Engineer: The target is a bacterial monooxygenase.

Target sequence: MITALVQFKLPQPITVEKAKEIFLSTAPRYRDIDGLIRKYYLLSENGEVAGGVYLWRSHEDAEKLYTDAWRNLIAEKYSAEPTVQYFASPVIVDNLVGNIITDA

Starting minibinder sequence: SSAELRRLQRMYEELEREFDRVKRELEREGSGERRRRLFREMVAILMAMDQLPVMIFILEEEEAAANS

Analyst: All structures and binding outcomes here are computed predictions, not measurements.

Engineer: In what direction, if any, would the binder changes Q51->M + F57->E move binding?

Analyst: Predicted binding stays put, so the start remains our reference. M51 adds contacts with target Y78 and P82, while E57 trades packing on target I14 for a salt bridge to target K18. These effects may cancel.

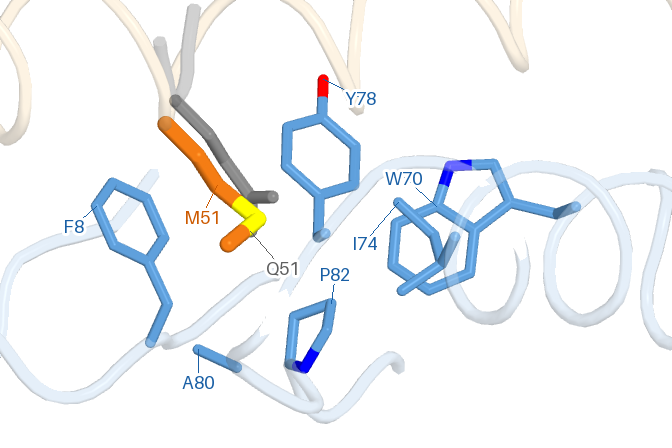
Q51->M is shown near target F8, I74, Y78 and P82, with the old side chain gray, the new orange and target residues blue. In every panel, a dashed line is a polar contact in that particular model; only those that persist from model to model count as bonds in the text.

Engineer: Is F57->Y + E62->M better, worse or the same as the reference?

Analyst: Better, by prediction, and it becomes the reference. Y57 keeps an aromatic ring against target I14, K18 and I22, while M62 packs against target Q12 instead of hydrogen-bonding. Binder V54 and I58 gain hydrophobic contacts, which may help.

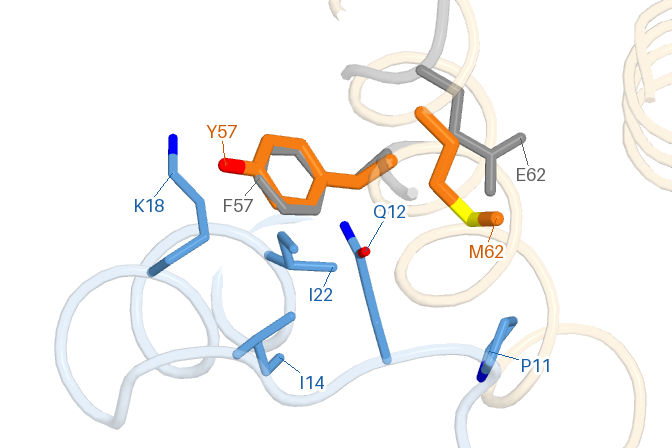
F57->Y + E62->M is shown with target Q12, I14, K18 and I22.

Engineer: Is E41->L + M62->Q likely to strengthen binding?

Analyst: No, it is predicted to be neutral, so the reference stands. Position 41 has no lasting contact either way, and Q62 swaps packing for a hydrogen bond with target Q12, which seems to accept both.

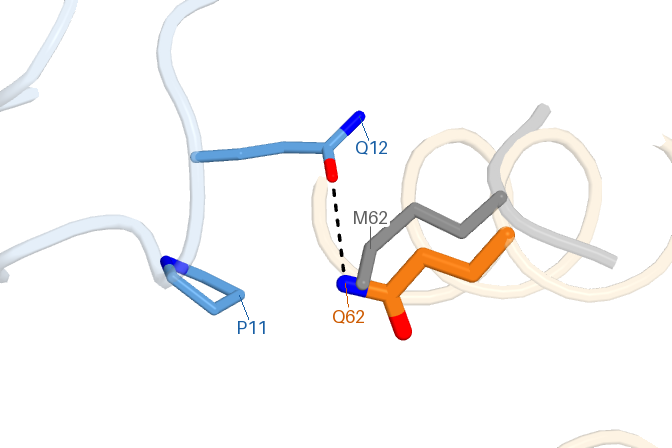
M62->Q is shown beside target P11 and Q12.

Engineer: Were the binder to carry M47->W + A48->M, how would it fare?

Analyst: On par with the reference in the predictions, so neither is kept. The larger W47 reaches target V6, L65, V84 and Y86 without evident benefit, and M48 finds no steady partner.

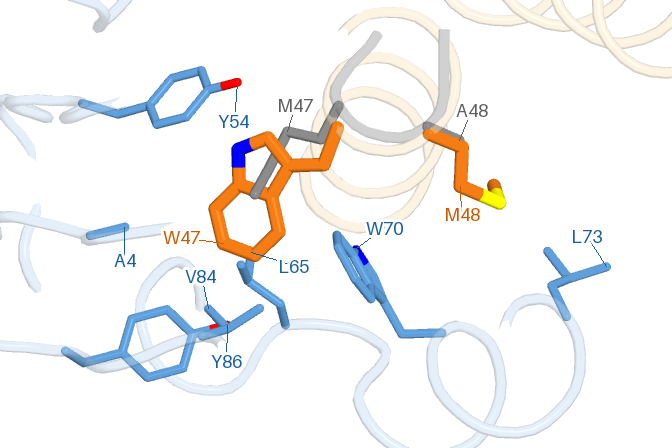
M47->W + A48->M is shown among target Y54, L65, W70, V84 and Y86.

Engineer: Would ordering A44->T + M47->V + A48->G + I58->E give me a better binder?

Analyst: No, a far worse one is predicted. V47 loses target Y54 and Y66, and charged E58 loses the hydrophobic target residues L10 and I14. Glycine may also loosen the second helix.

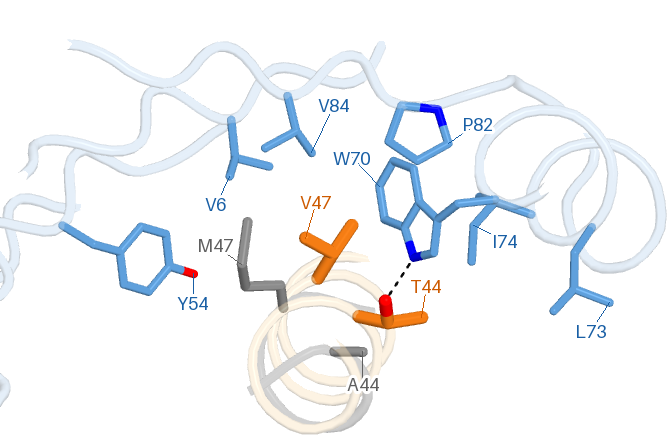
M47->V + A44->T is shown with target V6, Y54, W70 and P82.

Engineer: Which way, if any, would A48->D + P53->A move binding?

Analyst: Sharply upward in the predictions, making this design the reference. The binder repositions: D48 meets target T67, and binder E4 gains a salt bridge to target K77 and a hydrogen bond to target Y78. A53 only grazes target T26, where proline rested. Removing a mid-helix proline plausibly relieves strain, but neither change is tested alone.

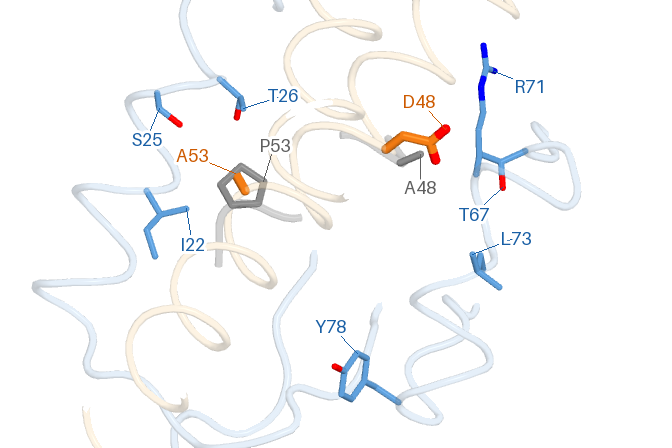
A48->D + P53->A is shown with target I22, T26, T67 and Y78.

Engineer: Is E4->Q + L8->K + V43->K + L52->A better, worse or the same?

Analyst: Far worse, as modelled. Q4 loses those links to target K77 and Y78, and K8 leaves target I74 for the like-charged target K77. K43 brings charge against hydrophobic target I33 and W56. Any of these could contribute.

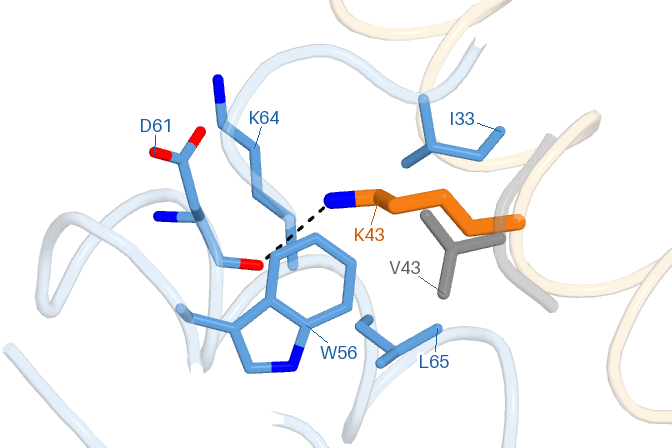
V43->K is shown near target I33, W56, D61 and K64.

Engineer: Is L8->T + E33->R likely to strengthen binding?

Analyst: No, the expected effect is neutral, and the reference holds. T8 gives up target I74, but binder Q51 picks it up, perhaps compensating. Position 33 has no stable contact before or after.

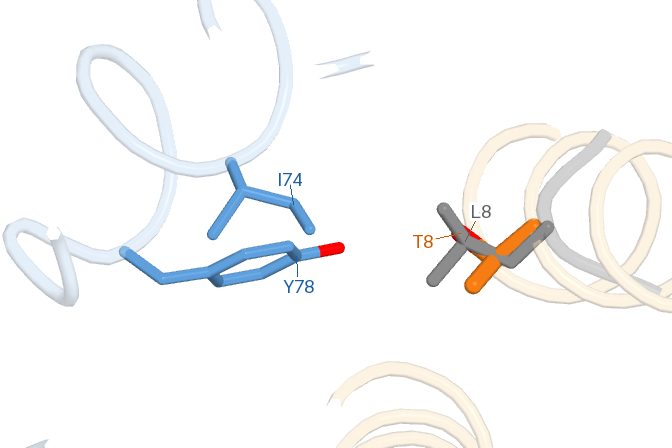
L8->T is shown beside target I74 and Y78.

Engineer: How would a binder carrying K23->A + E33->R + F39->G + V54->L fare?

Analyst: It is predicted to fare better, and all four changes enter the reference. Where V54 touches only target L10, L54 also reaches target F8, I22 and F23. A23 loses a salt bridge to target D32 and G39 sheds the ring's packing, while binder R36 and R40 engage target D61. No single change can take the credit.

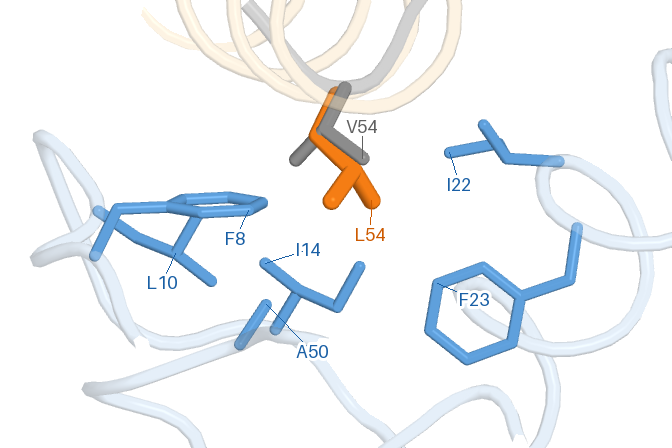
V54->L is shown among target F8, L10, I22 and F23.

Engineer: Would ordering L8->M + D50->M give me a better binder?

Analyst: No, a worse one, by prediction. M8 keeps contact with target Y78. D50 hydrogen-bonds to target T26 and Y30 and pairs with target K39, whereas M50 lies against target F8, F23 and Y41. That packing seems a poor substitute for the polar network.

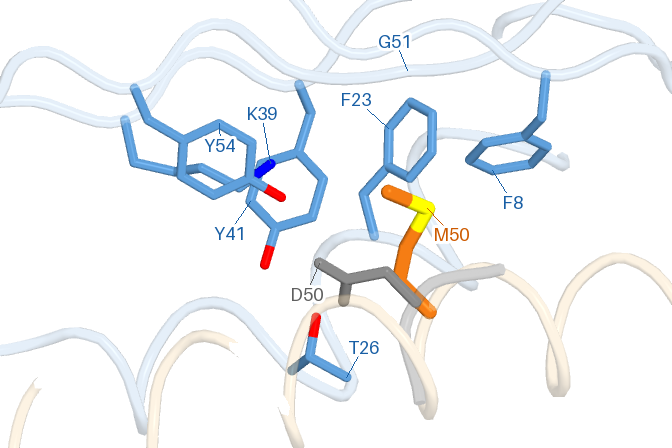
D50->M is shown with target F8, F23, T26, K39 and Y41.

Engineer: In what direction, if any, would E16->H + R40->K + D50->N + L52->Q move binding?

Analyst: Downward, as computed. N50 resembles aspartate in shape but lacks its charge, and loses the network. H16 exchanges a salt bridge with target R29 for a hydrogen bond, K40 switches from target D61 to E60, and Q52 meets target W70. The lost acids are plausible causes.

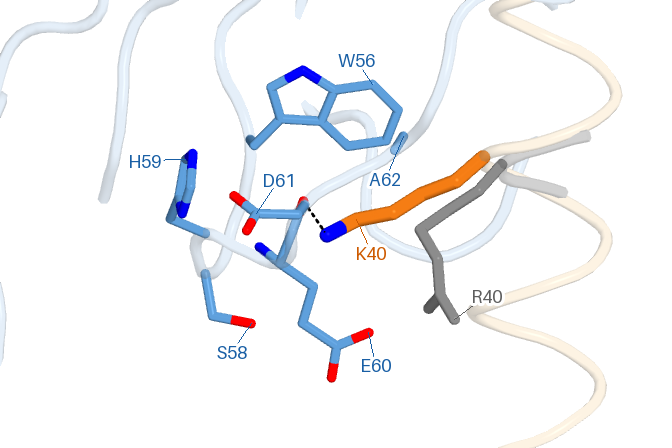
R40->K is shown near target W56, E60 and D61.

Engineer: Is E4->Y + R40->K + D50->L + A53->S better, worse or the same?

Analyst: Far worse in the predictions. The binder sits differently, with Y4, K40 and S53 all lacking steady partners. L50 touches only target F8 and cannot supply aspartate's polar bonds.

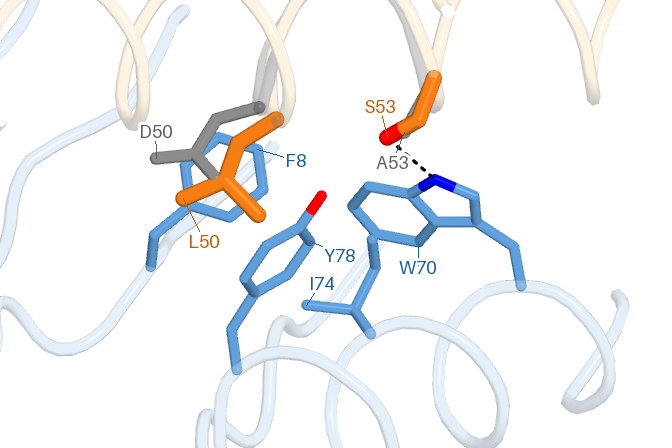
D50->L + A53->S is shown with target F8, W70, I74 and Y78, the old binder laid onto the new pose.

Engineer: Is L26->A + L54->V likely to strengthen binding?

Analyst: No, it is modelled as neutral, so the reference stays. Position 26 is out of contact, and V54 retreats to target L10 alone. This suggests leucine's extra reach is dispensable and may not explain the earlier gain.

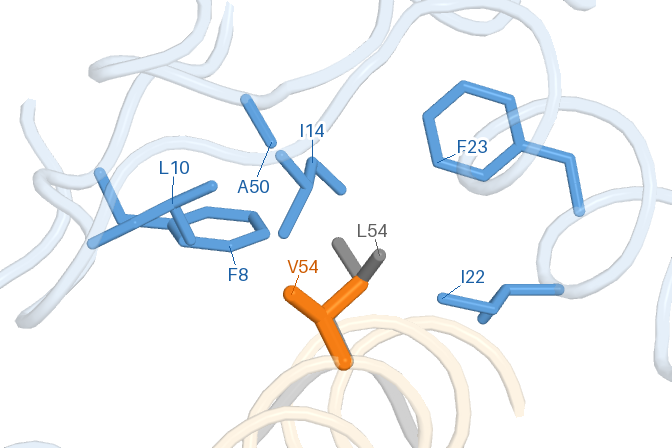
L54->V is shown among target F8, L10, I22 and F23.

Engineer: Were the binder to carry L8->H + D50->S, how would it fare?

Analyst: Worse than the reference is the prediction. H8 still rests against target Y78. The short, uncharged S50 keeps the hydrogen bond to target T26 but loses target Y30 and K39, probably the costly part.

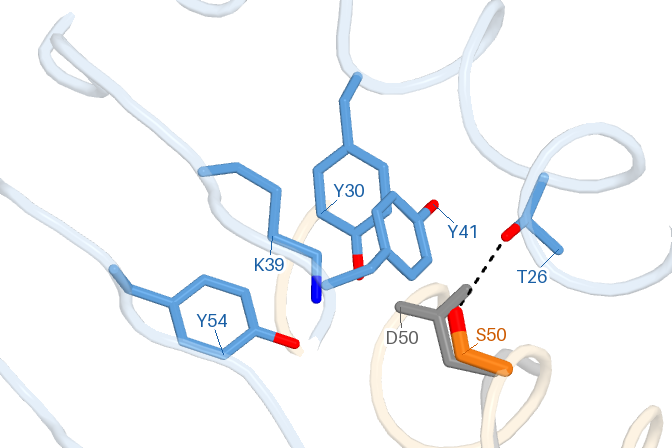
D50->S is shown with target T26, Y30 and K39.

Engineer: Would ordering R33->A + L46->F + L52->R + A53->L give me a better binder?

Analyst: No, it is predicted to be far worse. This design cannot be placed reliably on the target, so there are no new contacts to explain why. In the reference, L46 sits against target R29 and Y30 and A53 skims target I22, so crowding by larger side chains is one guess.

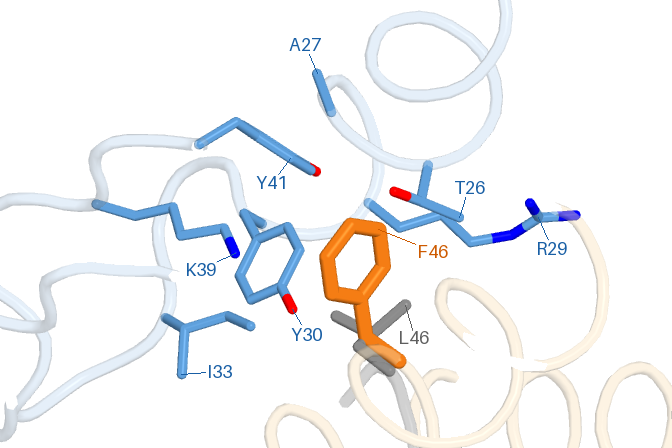
L46->F is shown near target R29, Y30 and I33, the variant laid onto the earlier design's pose.

Engineer: Which way, if any, would E4->Q + M62->N move binding?

Analyst: Neither way, as predicted, and neither is kept. Q4 loses its hydrogen bond to target Y78 but stays against the ring, while N62 replaces packing with a hydrogen bond to target Q12.

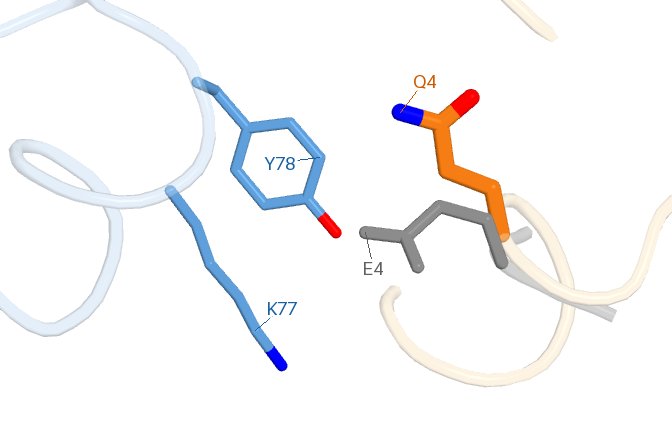
E4->Q is shown beside target K77 and Y78.

Engineer: Is L8->H + R37->A better, worse or the same?

Analyst: The same, by prediction, leaving the reference in place. H8 loosens contact with target Y78, and position 37 has no steady partner. Tolerance of L8->H here points to D50->S as the cause of that earlier pair's decline.

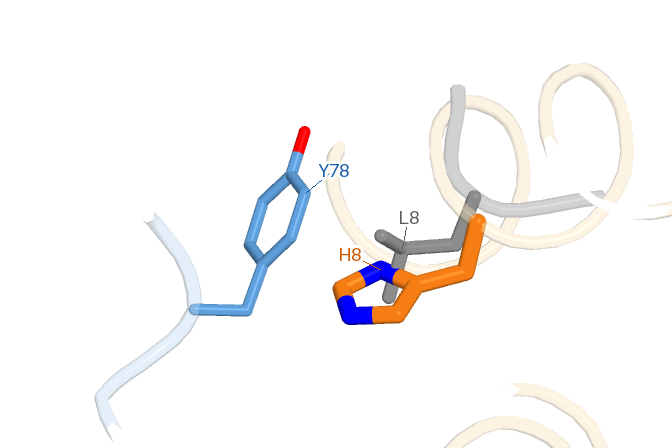
L8->H is shown beside target Y78.

Engineer: Which design is best overall?

Analyst: The one carrying K23->A + E33->R + F39->G + A48->D + P53->A + V54->L + F57->Y + E62->M. It is predicted to bind far better than the start, with a confidently modelled interface.

Final sequence: SSAELRRLQRMYEELEREFDRVARELEREGSGRRRRRLGREMVAILMDMDQLALMIYILEEMEAAANS

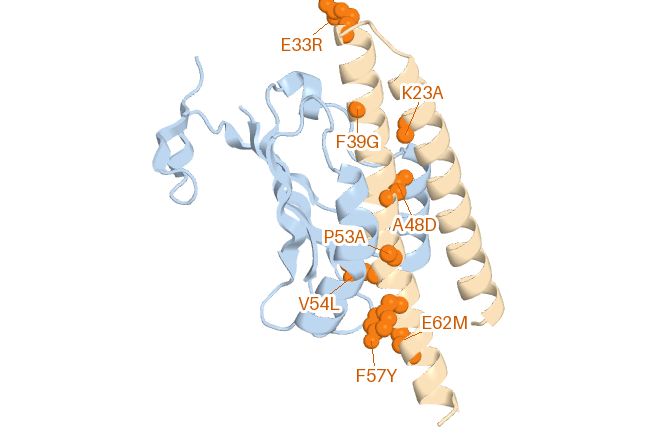
The final complex is shown with the target pale blue, the binder pale orange and side chains differing from the start as orange spheres.

Engineer: What does this target want from a binder?

Analyst: The predictions favor an interface carried mainly by the second helix, with aspartate at 50 facing target T26, Y30 and K39. Every design replacing it fares worse, though always alongside other changes.

Around it, they favor hydrophobic side chains: V43 against target I33 and W56, L46 against target Y30, methionine or tryptophan at 47 against target Y54, leucine or valine at 54 against target L10, and I58 against target L10 and P11. Y57 covers target K18 and I22, while E16 and R40 pair with the opposite charges of target R29 and D61. The largest predicted gain comes with D48 and A53 together. Positions 8 and 62 accept several side chains.

The predictions argue against losing D50 and, less certainly because the changes come in groups, against proline at 53, charge at 43 or 58, and added bulk at 46 and 53.